# A nanobody on the helices and loops of SdhE

The nanobody covered a patch of the FAD assembly factor SdhE where helices presented leucine and phenylalanine side chains among polar neighbours. Beside them, a loop offered small side chains and exposed backbone.

Target sequence: MDYFNKTSLTKKLLYQSKNRGCKEIGLILGKFAEKFLANMDAANLADFALILNQNDIDIYDWITSKTAPPSHLNSKVMLQILSFDINNIEA

Starting nanobody: EVQLLESGGGEVQPGGSLRLSCAASGFTISSKIMSWYRQAPGKQREWVSHIYRRGPTAYAESVKGRFTISRDNAKNTLYLQMSSLRAEDTAVYYCARLRQLETGLIFVWGQGTLVTVKP

Here is the predicted structure of the unmutated complex.
């Protein structure tokens, strides 16, 4: 991925993260993306895009640990999102 | 200090069973995402299992039905029960906690415990 294409993709993914039908999901994903998106490599960006294409109800259930994410979405980026605490970064 | 100490590894015959333990100190494992990984000689470390904050579990396809992750919050200990072991399960097994710091993502790893399944 060249520099121009990565910059455009990261701007798109940031927008998708913040603009969700569920306010809580938009807050969590938006804050996560603001902190970590720029440092993702191409594989992690692709995995993040797959997660952002899922519906808000499923994402909410994964983030709140009501259900486990499906195996095809069980990536490093998924683990990062599920470990993210927007109110308190663990010391 | 946050530390993880694995134990319970050893030599076993194909079809055998072992239970790995991971004693945690410096944090409580309750309500955390905890994981097992393994690394065979000459290979990259690979994911084995997660236990999520509220109890759901996930497994790599190669170990589903044979391995069970669990934790005992009172003992602050993570477990991996392994059964129907195969030669390809031979590896150093690592307990892991993922920490999402403001500066980035880090893994806290244990020292590992060797599991050898004899051919």

All structures and effects described here were computed, and none was confirmed by experiment. Residues are numbered sequentially along each chain, without an antibody numbering scheme.

Of the nanobody's three binding loops, CDR2 initially lay along the target loop from Thr64 to Pro69, CDR1 met target Leu82, and CDR3 covered the helical surface around target Phe36 and Leu79. Each trial was compared with the parent, meaning the best design up to that point.

## CDR3 beside target Leu79

Trial 1 introduced L98I, and predicted affinity rose sharply. Both the old leucine and the new isoleucine rested against target Leu79. Elsewhere, binder Ile33 gained contact with target Ser83, binder Arg53 formed a salt bridge with target Glu90, and binder Arg97 hydrogen-bonded to the backbone of target Ala91. Isoleucine branches closer to the backbone, so it may have adjusted the loop while preserving the hydrophobic contact. This variant became the parent.

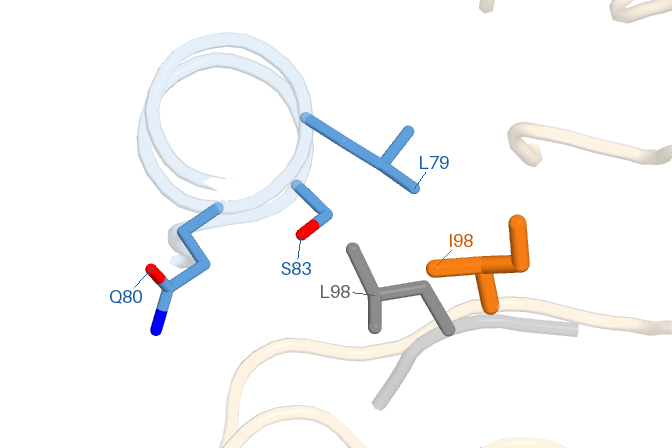
L98I beside target Leu79, Gln80 and Ser83, with the old side chain in gray, the new one in orange and target residues in blue. The close-ups each come from a single predicted structure, whose polar contacts are dashed; the description keeps to bonds found in a majority of the models.

## The loop around target Ser65 and the neighbouring helices

Trial 2, R54H + L105Q, was expected to hurt greatly. In the parent, Arg54 of CDR2 hydrogen-bonded to target Ser65 and the backbone of Thr64, while Leu105 of CDR3 lay against target Lys76, Leu79 and Gln80. The variant could not be placed reliably on the target. Histidine's shorter reach or glutamine's polarity could have been responsible.

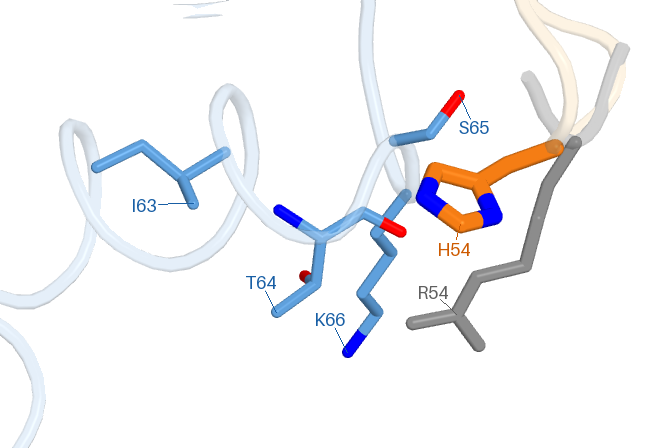
R54H overlaid on the parent's pose, near target Ile63, Thr64, Ser65 and Lys66.

In trial 3, Q100L was predicted to be neutral. Gln100 of CDR3 had contacted target Phe36, Gln80, Ser83 and Phe84, with hydrogen bonds to Gln80 and Ser83. Leucine kept the packing but exchanged those bonds for a backbone hydrogen bond with target Glu90, which lost its salt bridge to binder Arg53. These and other shifts may have cancelled out, and the parent was retained.

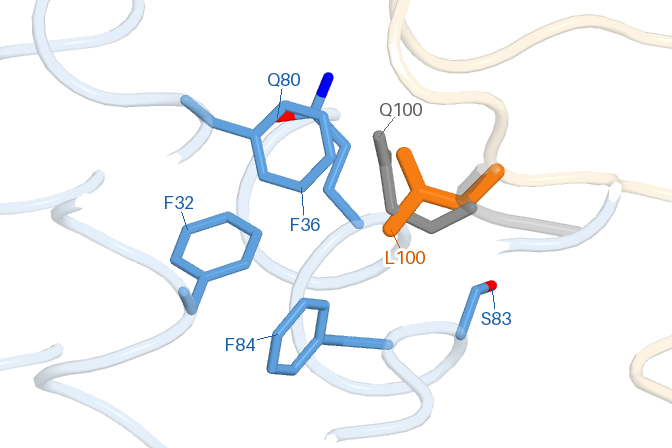
Q100L among target Phe32, Phe36, Gln80, Ser83 and Phe84.

Trial 4 combined S31N + R99S, with a strongly negative predicted effect. Ser31 of CDR1 had only grazed target Glu90, and asparagine made no lasting contact. Arg99 of CDR3 had brushed target Ser83, Glu90 and Ala91, whereas serine reached only Ser83. Binder Arg97 also lost its bond to target Ala91. Such modest contact changes did not readily explain so large a drop.

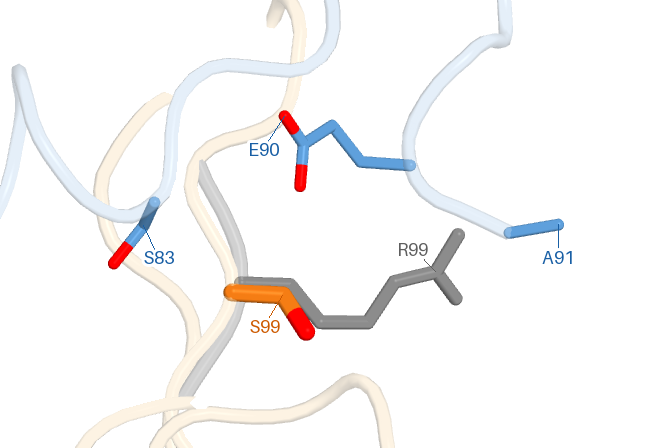
R99S near target Ser83, Glu90 and Ala91.

With R53N + R54Y in trial 5, predicted affinity fell steeply. These CDR2 arginines had bonded to the target backbone, Arg53 at Leu82 and Ser83 and Arg54 at Thr64, and Arg53 had also paired with target Glu90. No dependable binding arrangement emerged. Losing long, positively charged hydrogen-bond donors was a plausible cause, although the two mutations could not be judged separately.

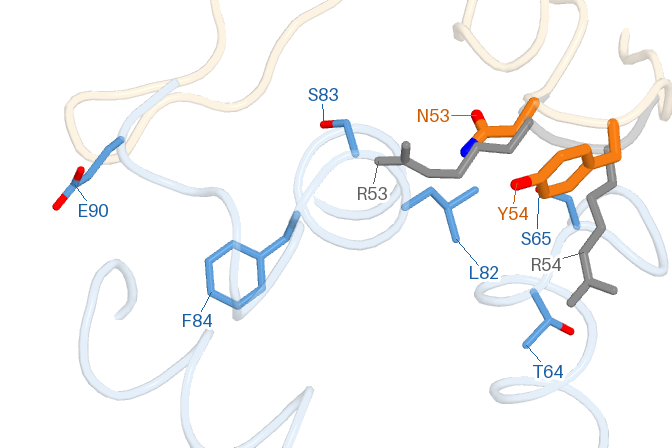
R53N + R54Y with target Thr64, Ser65, Leu82, Ser83, Phe84 and Glu90.

Trial 6, K32Y + P56K, was predicted to be highly deleterious. Lys32 of CDR1 had made only glancing contact with target Glu90, but Pro56 of CDR2 had nestled against target Ser65, Thr67 and Ala68. The variant's placement was uncertain. A flexible, charged lysine may have been a poor substitute for the compact proline ring, though this pair alone could not establish that.

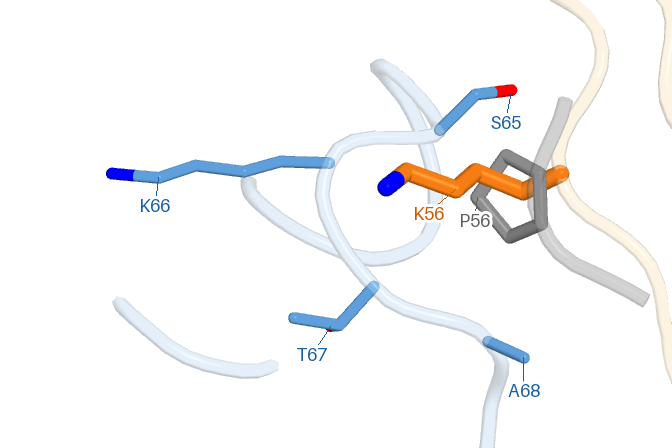
P56K beside target Ser65, Lys66, Thr67 and Ala68.

Trial 7 tested Q100N, and the predicted effect was large and negative. Asparagine retains glutamine's amide on a chain one carbon shorter, and the variant had no convincing position on the target. Since leucine had been tolerated, a likely reading was that asparagine offered neither glutamine's reach toward target Gln80 nor leucine's hydrophobic surface for target Phe36 and Phe84.

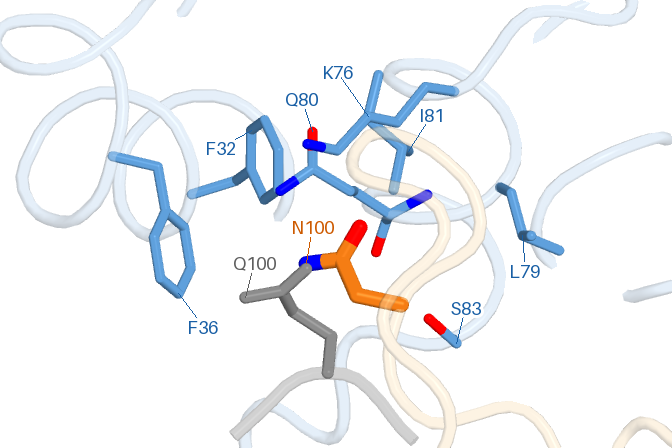
Q100N overlaid on the parent's pose, with target residues including Phe32, Phe36, Gln80 and Ser83.

In trial 8, P56K + L101T was expected to hurt substantially. Leu101 of CDR3 had scarcely reached target Phe36, whereas binder Pro56 had sat directly on the target loop. The complex could not be modelled with confidence. Suspicion fell on P56K, shared with trial 6, but it again had a companion mutation.

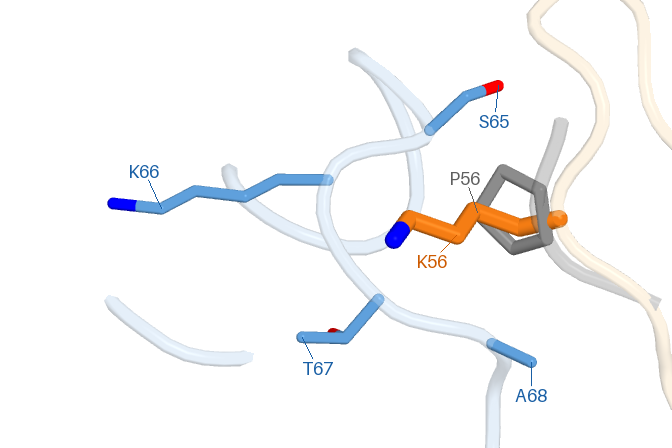
P56K along the target loop of Ser65, Lys66, Thr67 and Ala68.

Trial 9 paired K32Y + L105F, and predicted affinity fell far below the parent's. Binder Leu105 had fitted against target Lys76, Leu79 and Gln80, and a rigid aromatic ring may have crowded that helix. With no trustworthy structure for the variant, a contribution from the CDR1 tyrosine could not be excluded.

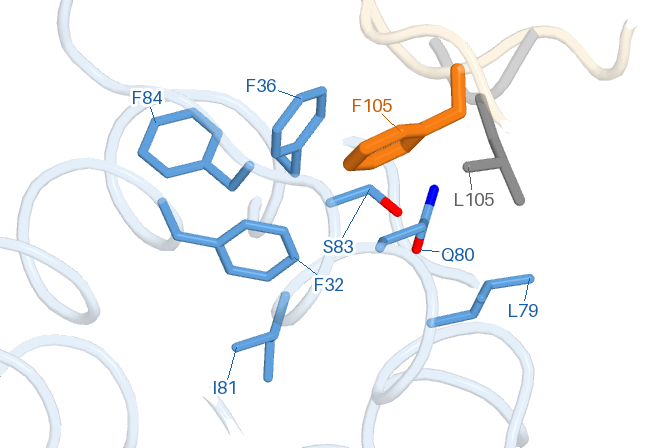
L105F with target residues including Phe32, Phe36, Leu79 and Gln80.

## CDR2 from Arg54 to Pro56

Trial 10, R54G, was predicted to be strongly deleterious. Glycine only skimmed target Ser65, giving up arginine's packing there and its hydrogen bonds to target Thr64 and Ser65. Target Glu90 switched its salt bridge from binder Arg53 to Lys32, and CDR3 lost hydrogen bonds too. This single mutation showed that Arg54 mattered in the predictions, probably as an anchor, although glycine's flexibility may have added to the cost.

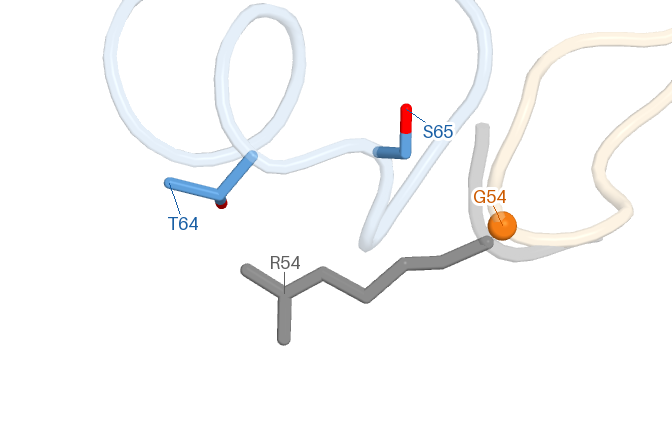
R54G next to target Thr64 and Ser65.

For G55A in trial 11, the predicted effect was negative. Glycine and alanine both lightly touched target Ser65, and the only contact lost was between binder Arg97 and target Ala91. The local contacts offered no explanation, but the loop may have needed a backbone shape that glycine adopts more easily.

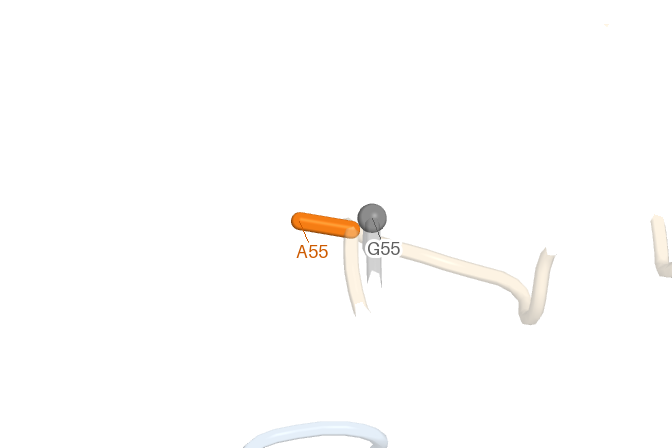
G55A in the binder, with no target residue close enough to be drawn.

Trial 12 made P56T, and predicted affinity fell markedly. Proline's fit against target Ser65, Thr67 and Ala68 gave way to an unreliable placement of the whole nanobody. Threonine is similar in size, which suggested that proline's ring shape or backbone restraint mattered more than its bulk.

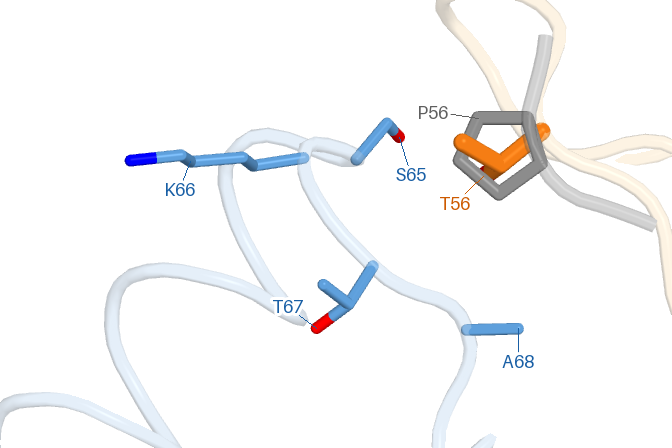
P56T facing target Ser65, Lys66, Thr67 and Ala68.

## Contacts at target Leu79, Lys35 and Thr67

Trial 13, I98R + E102D, was expected to hurt severely. In the parent's CDR3, Ile98 touched target Leu79 and Glu102 formed a salt bridge with target Lys35. The variant yielded no credible complex. Arginine would bring charge to a hydrophobic contact, and the shorter aspartate might not reach the lysine, so either could have contributed.

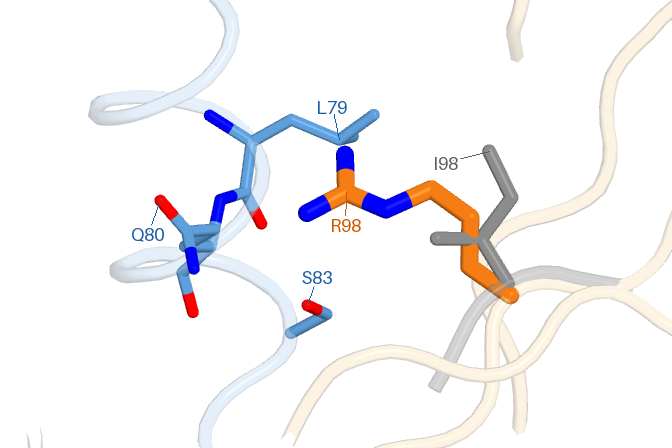
I98R overlaid on the parent's pose, beside target Leu79, Gln80 and Ser83.

In trial 14, P56Q had a strongly negative predicted effect. Where binder Pro56 had lain against target Thr67 and its neighbours, no reliable contacts could be assigned to glutamine. Lysine, threonine and glutamine differ in length and charge, but all lack the ring, supporting the inference that proline's geometry suited this site. The parent still carried only L98I.

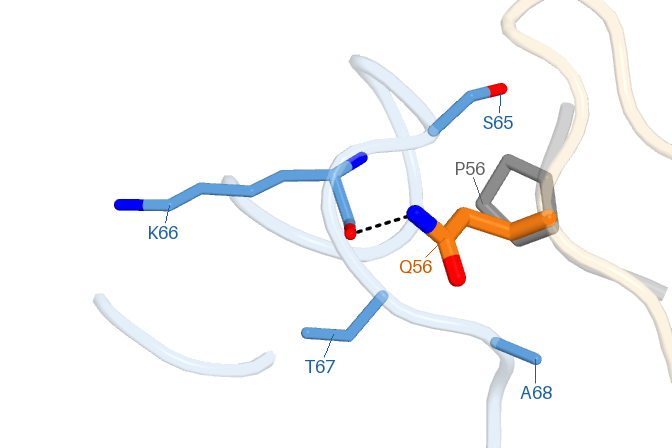
P56Q near target Ser65, Lys66, Thr67 and Ala68.

## The phenylalanine patch and the interface rim

Trial 15 brought together K32Y + Q100L and was predicted to be beneficial. Binder Leu100 kept glutamine's packing partners and added target Phe32, placing a hydrophobic side chain among aromatic rings. Binder Tyr32 held no steady target contact, but neighbouring Ile33 gained target Leu79. CDR2 lost its backbone hydrogen bonds to target Ser65 and its salt bridge to target Glu90.

Because Q100L alone had been neutral, the tyrosine appeared to help indirectly, at least alongside Leu100, perhaps by shifting how the loops sat. Both mutations passed into the new parent.

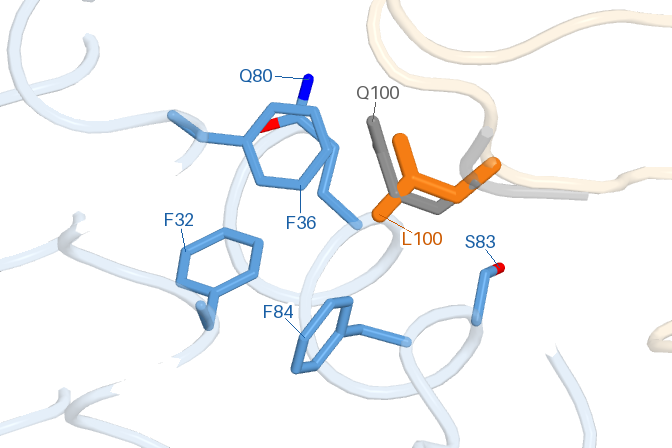
Q100L beside target Phe32, Phe36, Gln80, Ser83 and Phe84.

Trial 16 added A58S + F107Y, and predicted affinity rose. Neither Ala58 of CDR2 nor Phe107 of CDR3 had made a persistent contact. The serine just reached target Asn74, and the tyrosine brushed target Leu79. Each mutation added a hydroxyl group, which may have suited a partly exposed rim, but these light contacts did not reveal which was responsible. Both were kept.

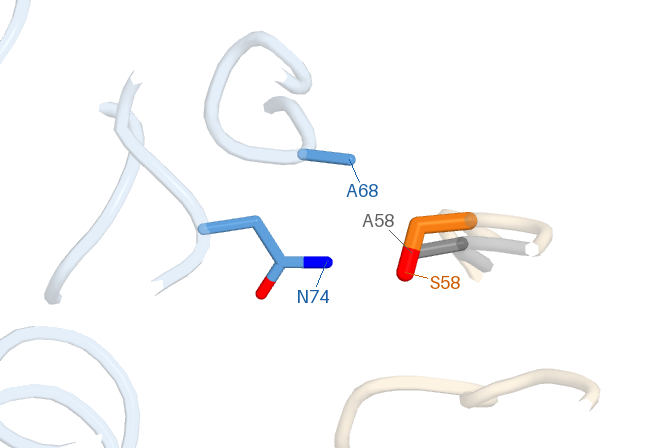
A58S near target Ala68 and Asn74.

## The whole interface

The best design carried K32Y + A58S + L98I + Q100L + F107Y. Its predicted affinity was far above that of the start, and its interface was modelled with confidence.

Final nanobody: EVQLLESGGGEVQPGGSLRLSCAASGFTISSYIMSWYRQAPGKQREWVSHIYRRGPTSYAESVKGRFTISRDNAKNTLYLQMSSLRAEDTAVYYCARIRLLETGLIYVWGQGTLVTVKP

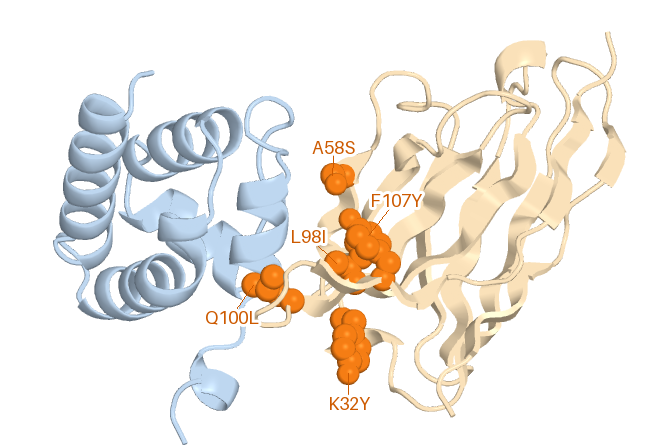
The whole final complex, with the target in pale blue, the binder in pale orange and side chains that differ from the start as orange spheres.

On the target's helices, the predictions favored medium-sized hydrophobic side chains: binder Ile98 against target Leu79 and, when accompanied by binder Tyr32, Leu100 against target Phe32, Phe36 and Phe84. Binder Leu105 and the salt bridge from binder Glu102 to target Lys35 were retained, though tested only in paired mutations. Binder Ile33, His50 and Tyr52 supplied further packing around target Leu79 and Leu82 and were never varied.

In CDR2, the predictions favored long hydrogen-bond donors reaching the target backbone, Arg54 and less certainly Arg53, followed by flexible Gly55 and rigid Pro56. At the rim they favored binder Ser58 and Tyr107 as a pair. They argued against replacing binder Arg54, Gly55 or Pro56, or shortening position 100 to asparagine. On the weaker evidence of paired mutations, they also discouraged arginine at binder position 98, a polar or aromatic residue at 105, and S31N + R99S.